Scientist: The target is the putative host cell surface-exposed lipoprotein Ltp-like HTH region domain-containing protein: MNKEKDSKPFYKKVWFWILVAILAIGGSNALTKQTSSKADEEKASALKTAQELVESKASFSEKTLLWYLTESASHKYSKKAAQYAVENVGDVWVNEALDIAKEERSEGKTDQEILKSLTDKDAQFTEEQALKAIEKLNE

The starting design is an 88-residue minibinder: IDLEKLGELDEALDYFEREAKQGRITTKFARTAYGLFKRIMRHLRKEAAAAGAGDTREEKVEGYARALSDVDFQALQDLAGIVLEALQ

Predicted starting complex, target first:
Amino acid sequence: MNKEKDSKPFYKKVWFWILVAILAIGGSNALTKQTSSKADEEKASALKTAQELVESKASFSEKTLLWYLTESASHKYSKKAAQYAVENVGDVWVNEALDIAKEERSEGKTDQEILKSLTDKDAQFTEEQALKAIEKLNE
Amino acid sequence: IDLEKLGELDEALDYFEREAKQGRITTKFARTAYGLFKRIMRHLRKEAAAAGAGDTREEKVEGYARALSDVDFQALQDLAGIVLEALQ
Repeated sequence: MNKEKDSKPFYKKVWFWILVAILAIGGSNALTKQTSSKADEEKASALKTAQELVESKASFSEKTLLWYLTESASHKYSKKAAQYAVENVGDVWVNEALDIAKEERSEGKTDQEILKSLTDKDAQFTEEQALKAIEKLNE
Repeated sequence: IDLEKLGELDEALDYFEREAKQGRITTKFARTAYGLFKRIMRHLRKEAAAAGAGDTREEKVEGYARALSDVDFQALQDLAGIVLEALQ
């Protein structure tokens, strides 16, 4: 029973509910934090999400990823699960900072401008991470 | 990936950039969200252009969708929501 045409409000309603269900996946993950075994599942889910995000184009710092995992509408993980995720995603932060540094050097920014950008309130990398990224950029 | 929503997110970048230049994205919370959103969208625009995406809105958005993971799409939506709320 497949009705498909440009002016099918009923088909659009069904498709809309499918899209809402897809977007609500993060919400169902949040419901798992009420039990001890569910807490372990929440940590595993947060870590998987963190792994995907650090492989993505967003160039998160440790602090902005922790913020996103606890504050986003799609991924309202507990602080404990989000902290576990950022601690276990690997030693990725210098490489995330390097991605930003490469882009900003291509825009003509100096080492000092890149350092300020990486450690500002928006990006929130540590000075150590930013300096290491700039060293790699200049090699 | 919902191409209509992705097109709206691409248009949102232009809007947010205008608002940022006028000094209207001021809280640390909104600034963090804008910075992350901008980086994702700028990377998508660069990749689609490098891959030779067409010039129409629909062709550009299809190019973005080919480069975009589901987790990045969810992040774009969440970050845009935060910036929009702050601009009220």

How does it sit?

Colleague: All structures and binding outcomes here are computed, not measured. The binder leans on helices 2 and 4. Its Phe29, Thr32, Ala33, Leu36, Leu79 and Ile82 gather around target Trp67, while its His43, Leu44 and Glu47 meet target Lys57.

Scientist: In the binder, are Ala33 to Leu and Glu47 to Lys together beneficial, detrimental or neutral?

Colleague: Detrimental, by prediction. Ala33 originally touches target Trp67, and Glu47 forms a salt bridge with target Lys57. The mutant cannot be placed reliably. Crowding and charge repulsion are both plausible, but neither mutation can be blamed alone.

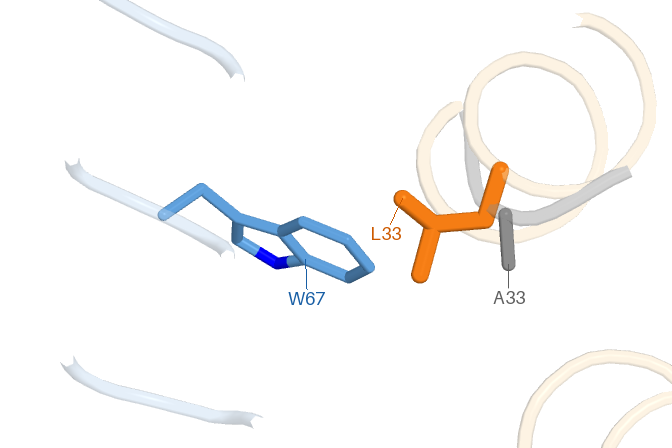
Ala33 to Leu, overlaid on the earlier pose, with the old side chain gray, the new one orange and target Trp67 blue. Only one of the repeated predictions is pictured each time, with dashes for its possible hydrogen bonds; some don't hold up in repeat predictions, and the text doesn't count them.

Scientist: What is the expected outcome of Asp78 to Tyr?

Colleague: Binding is likely impaired relative to the start. Aspartate hydrogen-bonds to target Tyr68 and Ser74. Tyrosine may be too bulky there, though the mutant has no dependable pose to show it.

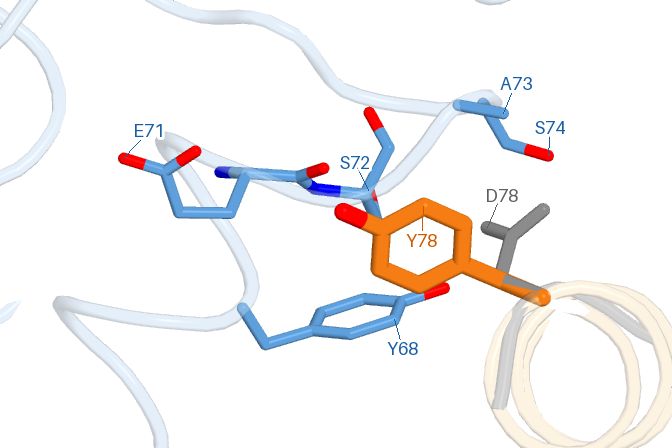
Asp78 to Tyr, overlaid on the earlier pose, near target Tyr68 and Ser74.

Scientist: True or false: His43 to Lys would boost affinity.

Colleague: True, predicted affinity rises greatly. This helix 2 position stays against target Lys57 and trades a hydrogen bond to target Glu103 for bonds to target Ser59 and the Lys57 backbone. A flexible amine may reach that loop more easily. This mutant becomes the working design.

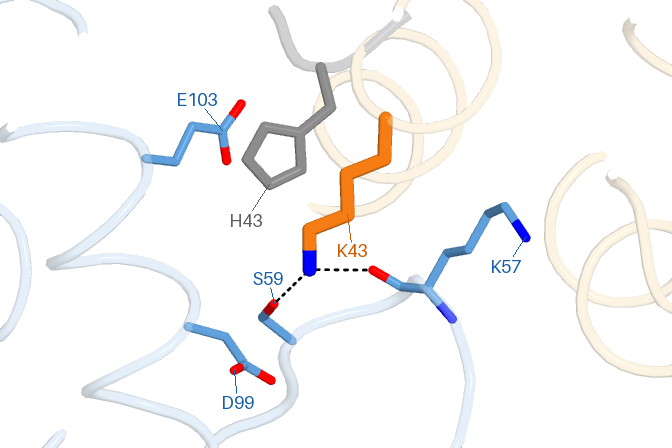
His43 to Lys, with target Lys57, Ser59 and Glu103.

Scientist: Does Arg39 to Gln reduce affinity?

Colleague: No, it is predicted to raise it, and it is kept. Arginine, on helix 2, touches target Ile100 and pairs with target Glu103 and Glu104. Glutamine instead hydrogen-bonds to the backbone of target Ser59, which apparently outweighs those salt bridges.

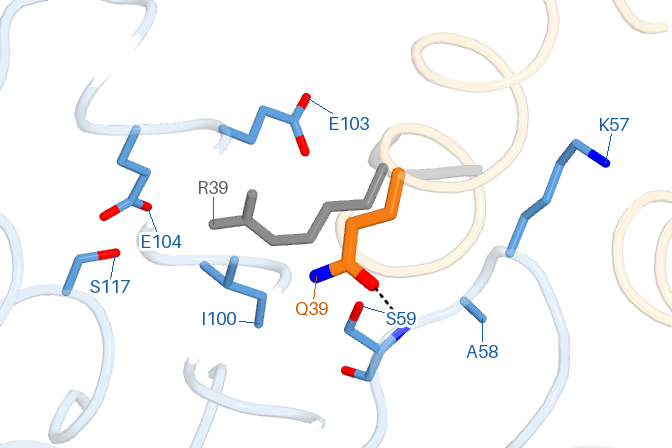
Arg39 to Gln, with target Ser59, Ile100, Glu103 and Glu104.

Scientist: How would you categorise Thr32 to Ile?

Colleague: Affinity-enhancing in the model, so it carries forward. Isoleucine keeps threonine's contacts with target Thr64 and Trp67 and adds target Asp122, probably filling the space better. Binder Leu9 also gains contact with target Trp17.

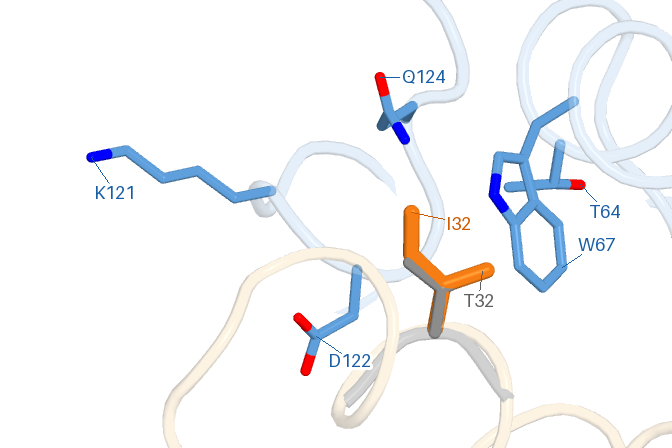
Thr32 to Ile, with target Thr64, Trp67 and Asp122.

Scientist: Would Phe29 to Leu hurt the binder's grip?

Colleague: Yes, it is expected to weaken binding, so Phe29 stays. Both side chains touch target Trp67, leaving no clear local explanation. Over on helix 1, binder Lys5 and Glu8 lose target Trp17.

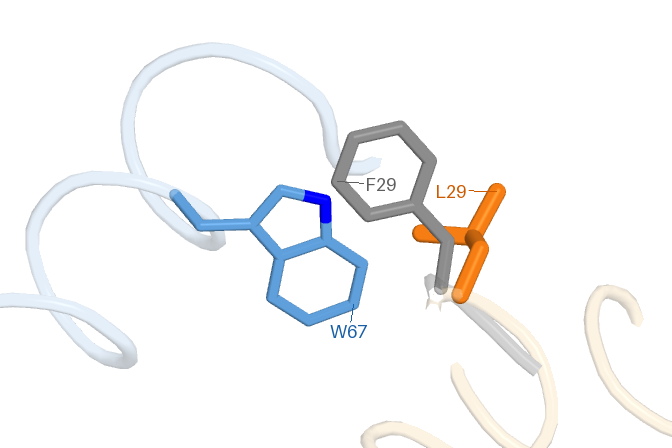
Phe29 to Leu, beside target Trp67.

Scientist: Which label fits Glu11 to Asp with Val71 to Ala?

Colleague: Detrimental, as computed. Binder position 11 still touches target Phe10, but alanine loses valine's contacts with target Glu52 and Leu53. That lost packing on helix 4 may matter, although the mutations' effects are not separated.

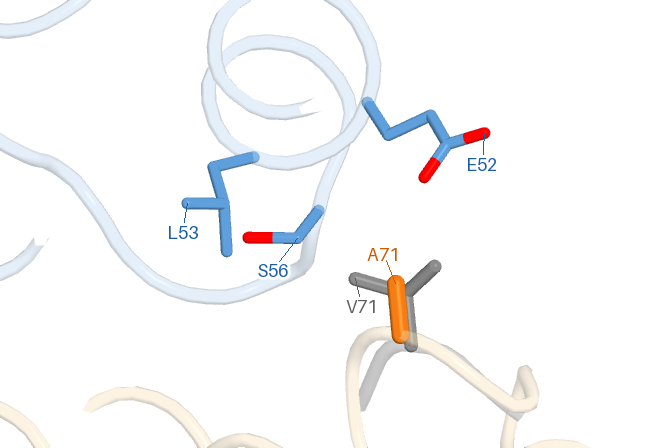
Val71 to Ala, with target Glu52 and Leu53.

Scientist: What should we expect from Leu44 to Phe?

Colleague: Likely weaker binding than the working design. Either residue rests against target Lys57, so the ring finds no new partner. Some distant contacts disappear, but the cause is unclear.

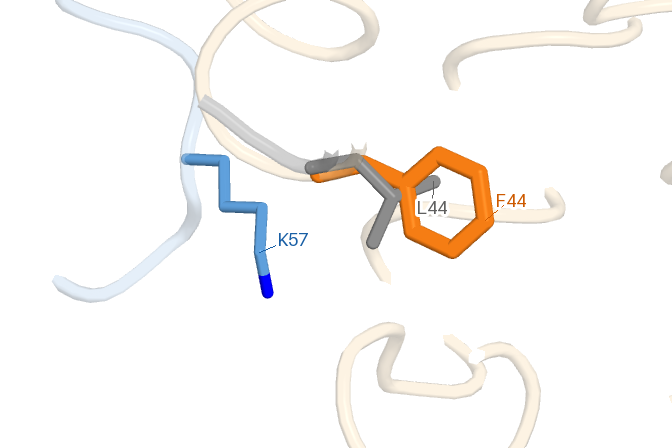
Leu44 to Phe, beside target Lys57.

Scientist: True or false: Gln39 to Trp would boost affinity.

Colleague: False; modelled affinity drops sharply. Tryptophan lies against target Ile100 and Glu103 and gives up the bond to the backbone of target Ser59. As with arginine, reaching the target's helix seems a poor substitute for holding its loop.

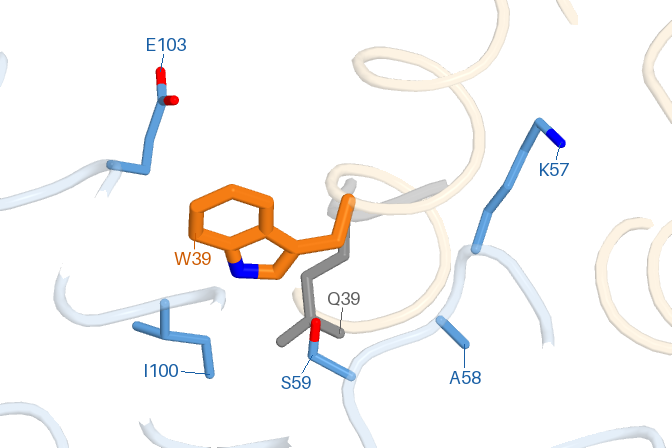
Gln39 to Trp, with target Ser59, Ile100 and Glu103.

Scientist: Does Asp72 to Phe reduce affinity?

Colleague: Yes, a large reduction is predicted. Aspartate, on helix 4, holds target Lys57 through a salt bridge and a backbone hydrogen bond. Phenylalanine touches target Leu53, Lys57 and Ala58, and the binder shifts. Nonpolar contact apparently cannot replace that pairing.

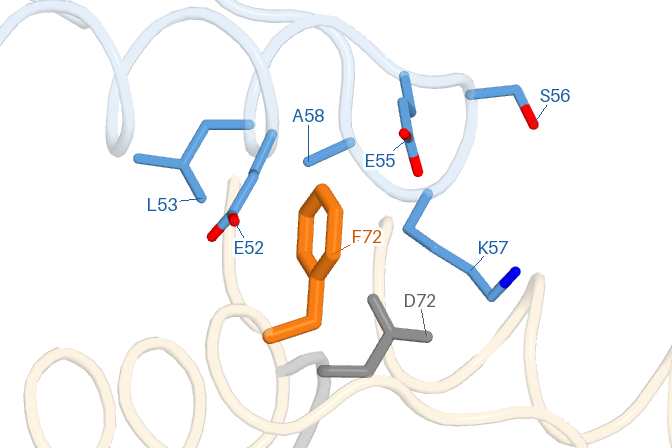
Asp72 to Phe, with target Leu53, Lys57 and Ala58.

Scientist: Is Leu84 to Lys affinity-enhancing, reducing or neutral?

Colleague: About neutral in the prediction, and it is not kept. Leucine meets target Val14, Trp15 and Ile18, whereas lysine makes no lasting contact. This suggests that this hydrophobic contact contributes little.

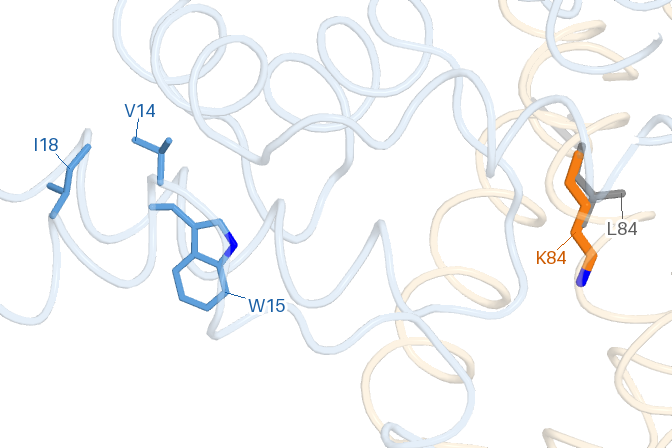
Leu84 to Lys, with target Val14, Trp15 and Ile18.

Scientist: Would Ala75 to Tyr hurt the grip?

Colleague: Yes, computed binding is far weaker. Alanine only grazes target Tyr68. Tyrosine presses against target Leu53, Ser56 and Tyr68, while binder neighbours Val71 and Asp78 lose contacts. The ring may wedge helix 4 out of its close fit.

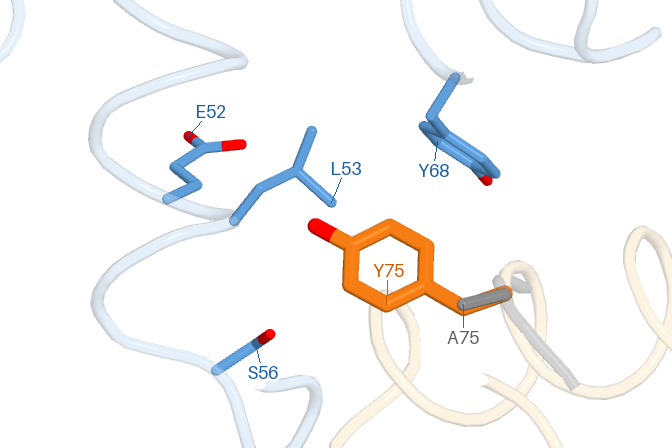
Ala75 to Tyr, with target Leu53, Ser56 and Tyr68.

Scientist: Is Glu11 to Asp with Asp78 to Glu beneficial, detrimental or neutral?

Colleague: Predicted to be detrimental. Binder Asp11 now only brushes target Phe10. Glu78 keeps the bonds to target Ser74 but loses target Tyr68 and Ser72. The longer acid may fit poorly, though either mutation could contribute.

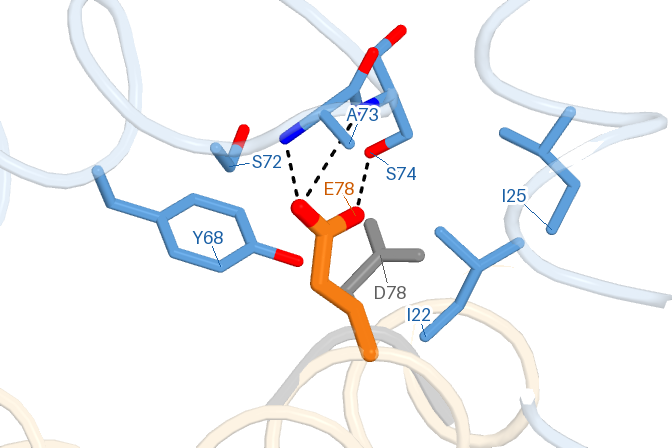
Asp78 to Glu, with target Tyr68, Ser72 and Ser74.

Scientist: What is expected of Phe29 to Asn with Gly35 to Leu?

Colleague: Likely improved binding, and both join the working design. Asparagine stays against target Trp67 and adds a hydrogen bond to it. Leucine reaches target Asp122 and Ala123, where glycine has no stable contact. Binder Ala33 and Leu36 also regain Trp67. Either mutation, or both, could be responsible.

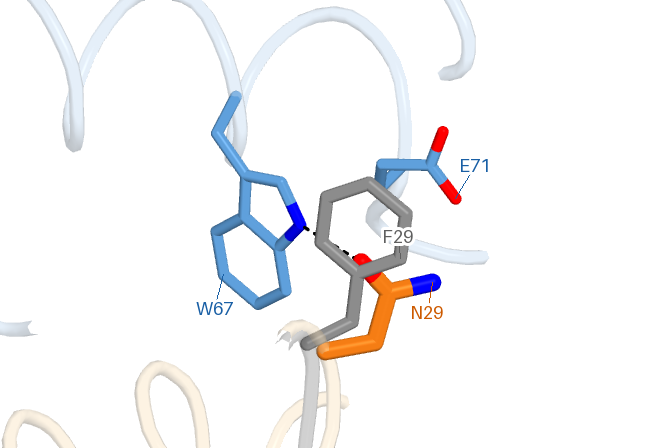
Phe29 to Asn, with target Trp67 and Glu71.

Scientist: True or false: Gln39 to Arg would now boost affinity.

Colleague: False; predicted affinity falls. Arginine touches target Ile100, pairs with target Glu104 and hydrogen-bonds to target Ser117, but abandons target Ser59. Glutamine's backbone bond again appears more valuable.

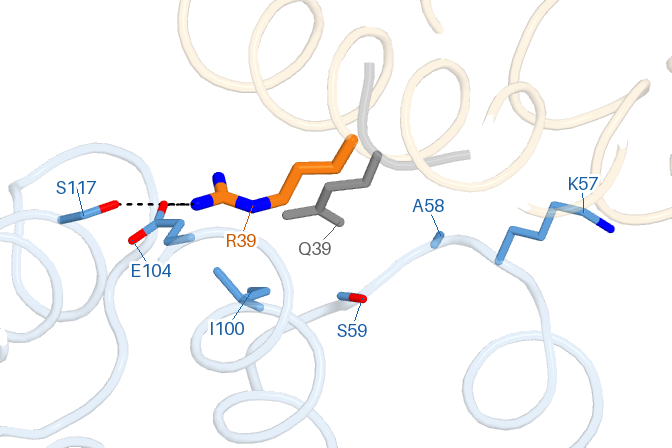
Gln39 to Arg, with target Ser59, Ile100, Glu104 and Ser117.

Scientist: Does Lys43 to Tyr reduce affinity?

Colleague: Yes, in the model it does. Lysine by now simply rests against target Lys57, as does tyrosine, but binder Gln39 loses its packing against target Ser59. Together with the histidine result, this suggests that a flexible cation suits the spot better than a ring.

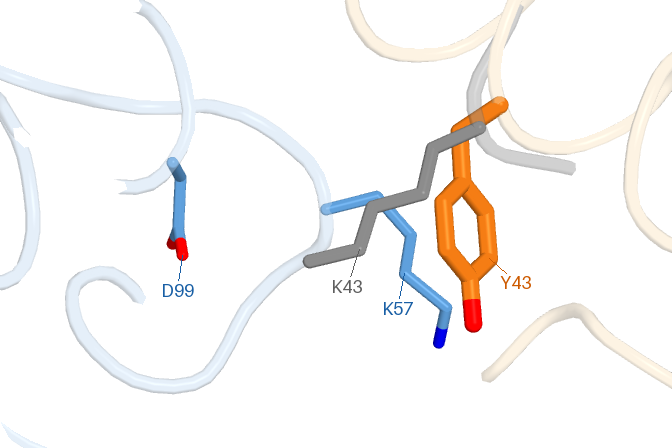
Lys43 to Tyr, with target Lys57 and Asp99.

Scientist: Which design is best overall?

Colleague: The one combining His43 to Lys, Arg39 to Gln, Thr32 to Ile, Phe29 to Asn and Gly35 to Leu, all on helix 2. It has a confidently modelled interface and is predicted to bind far better than the start: IDLEKLGELDEALDYFEREAKQGRITTKNARIAYLLFKQIMRKLRKEAAAAGAGDTREEKVEGYARALSDVDFQALQDLAGIVLEALQ

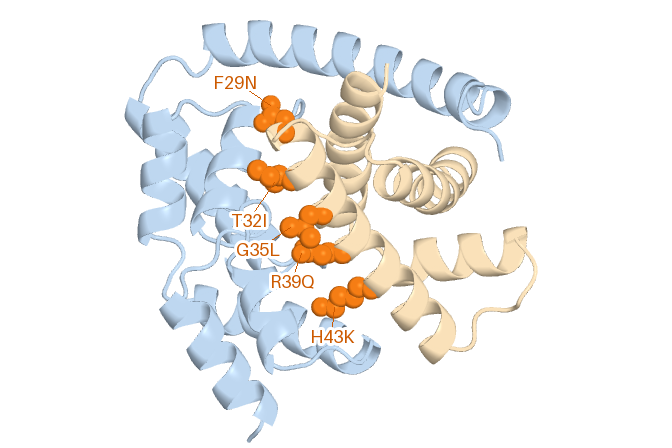
The final complex, with the target pale blue, the binder pale orange and side chains that differ from the start as orange spheres.

Scientist: So what does this target want from a binder?

Colleague: The predictions favor polar partners for the target loop from Lys57 to Ser59: glutamine at binder position 39, lysine at 43 and aspartate at 72. Around target Trp67 they favor hydrophobic packing, including binder Ile32, with Asn29 and Leu35 supported only as a pair. On helix 4 they favor a small residue at 75, aspartate at 78 for target Ser74, and possibly valine at 71.

They argue against arginine at binder position 39, leucine at 29, and the aromatic replacements at 39, 43, 44, 72, 75 and 78. Extra contact is not favored when it costs a well-placed hydrogen bond or disturbs a close fit.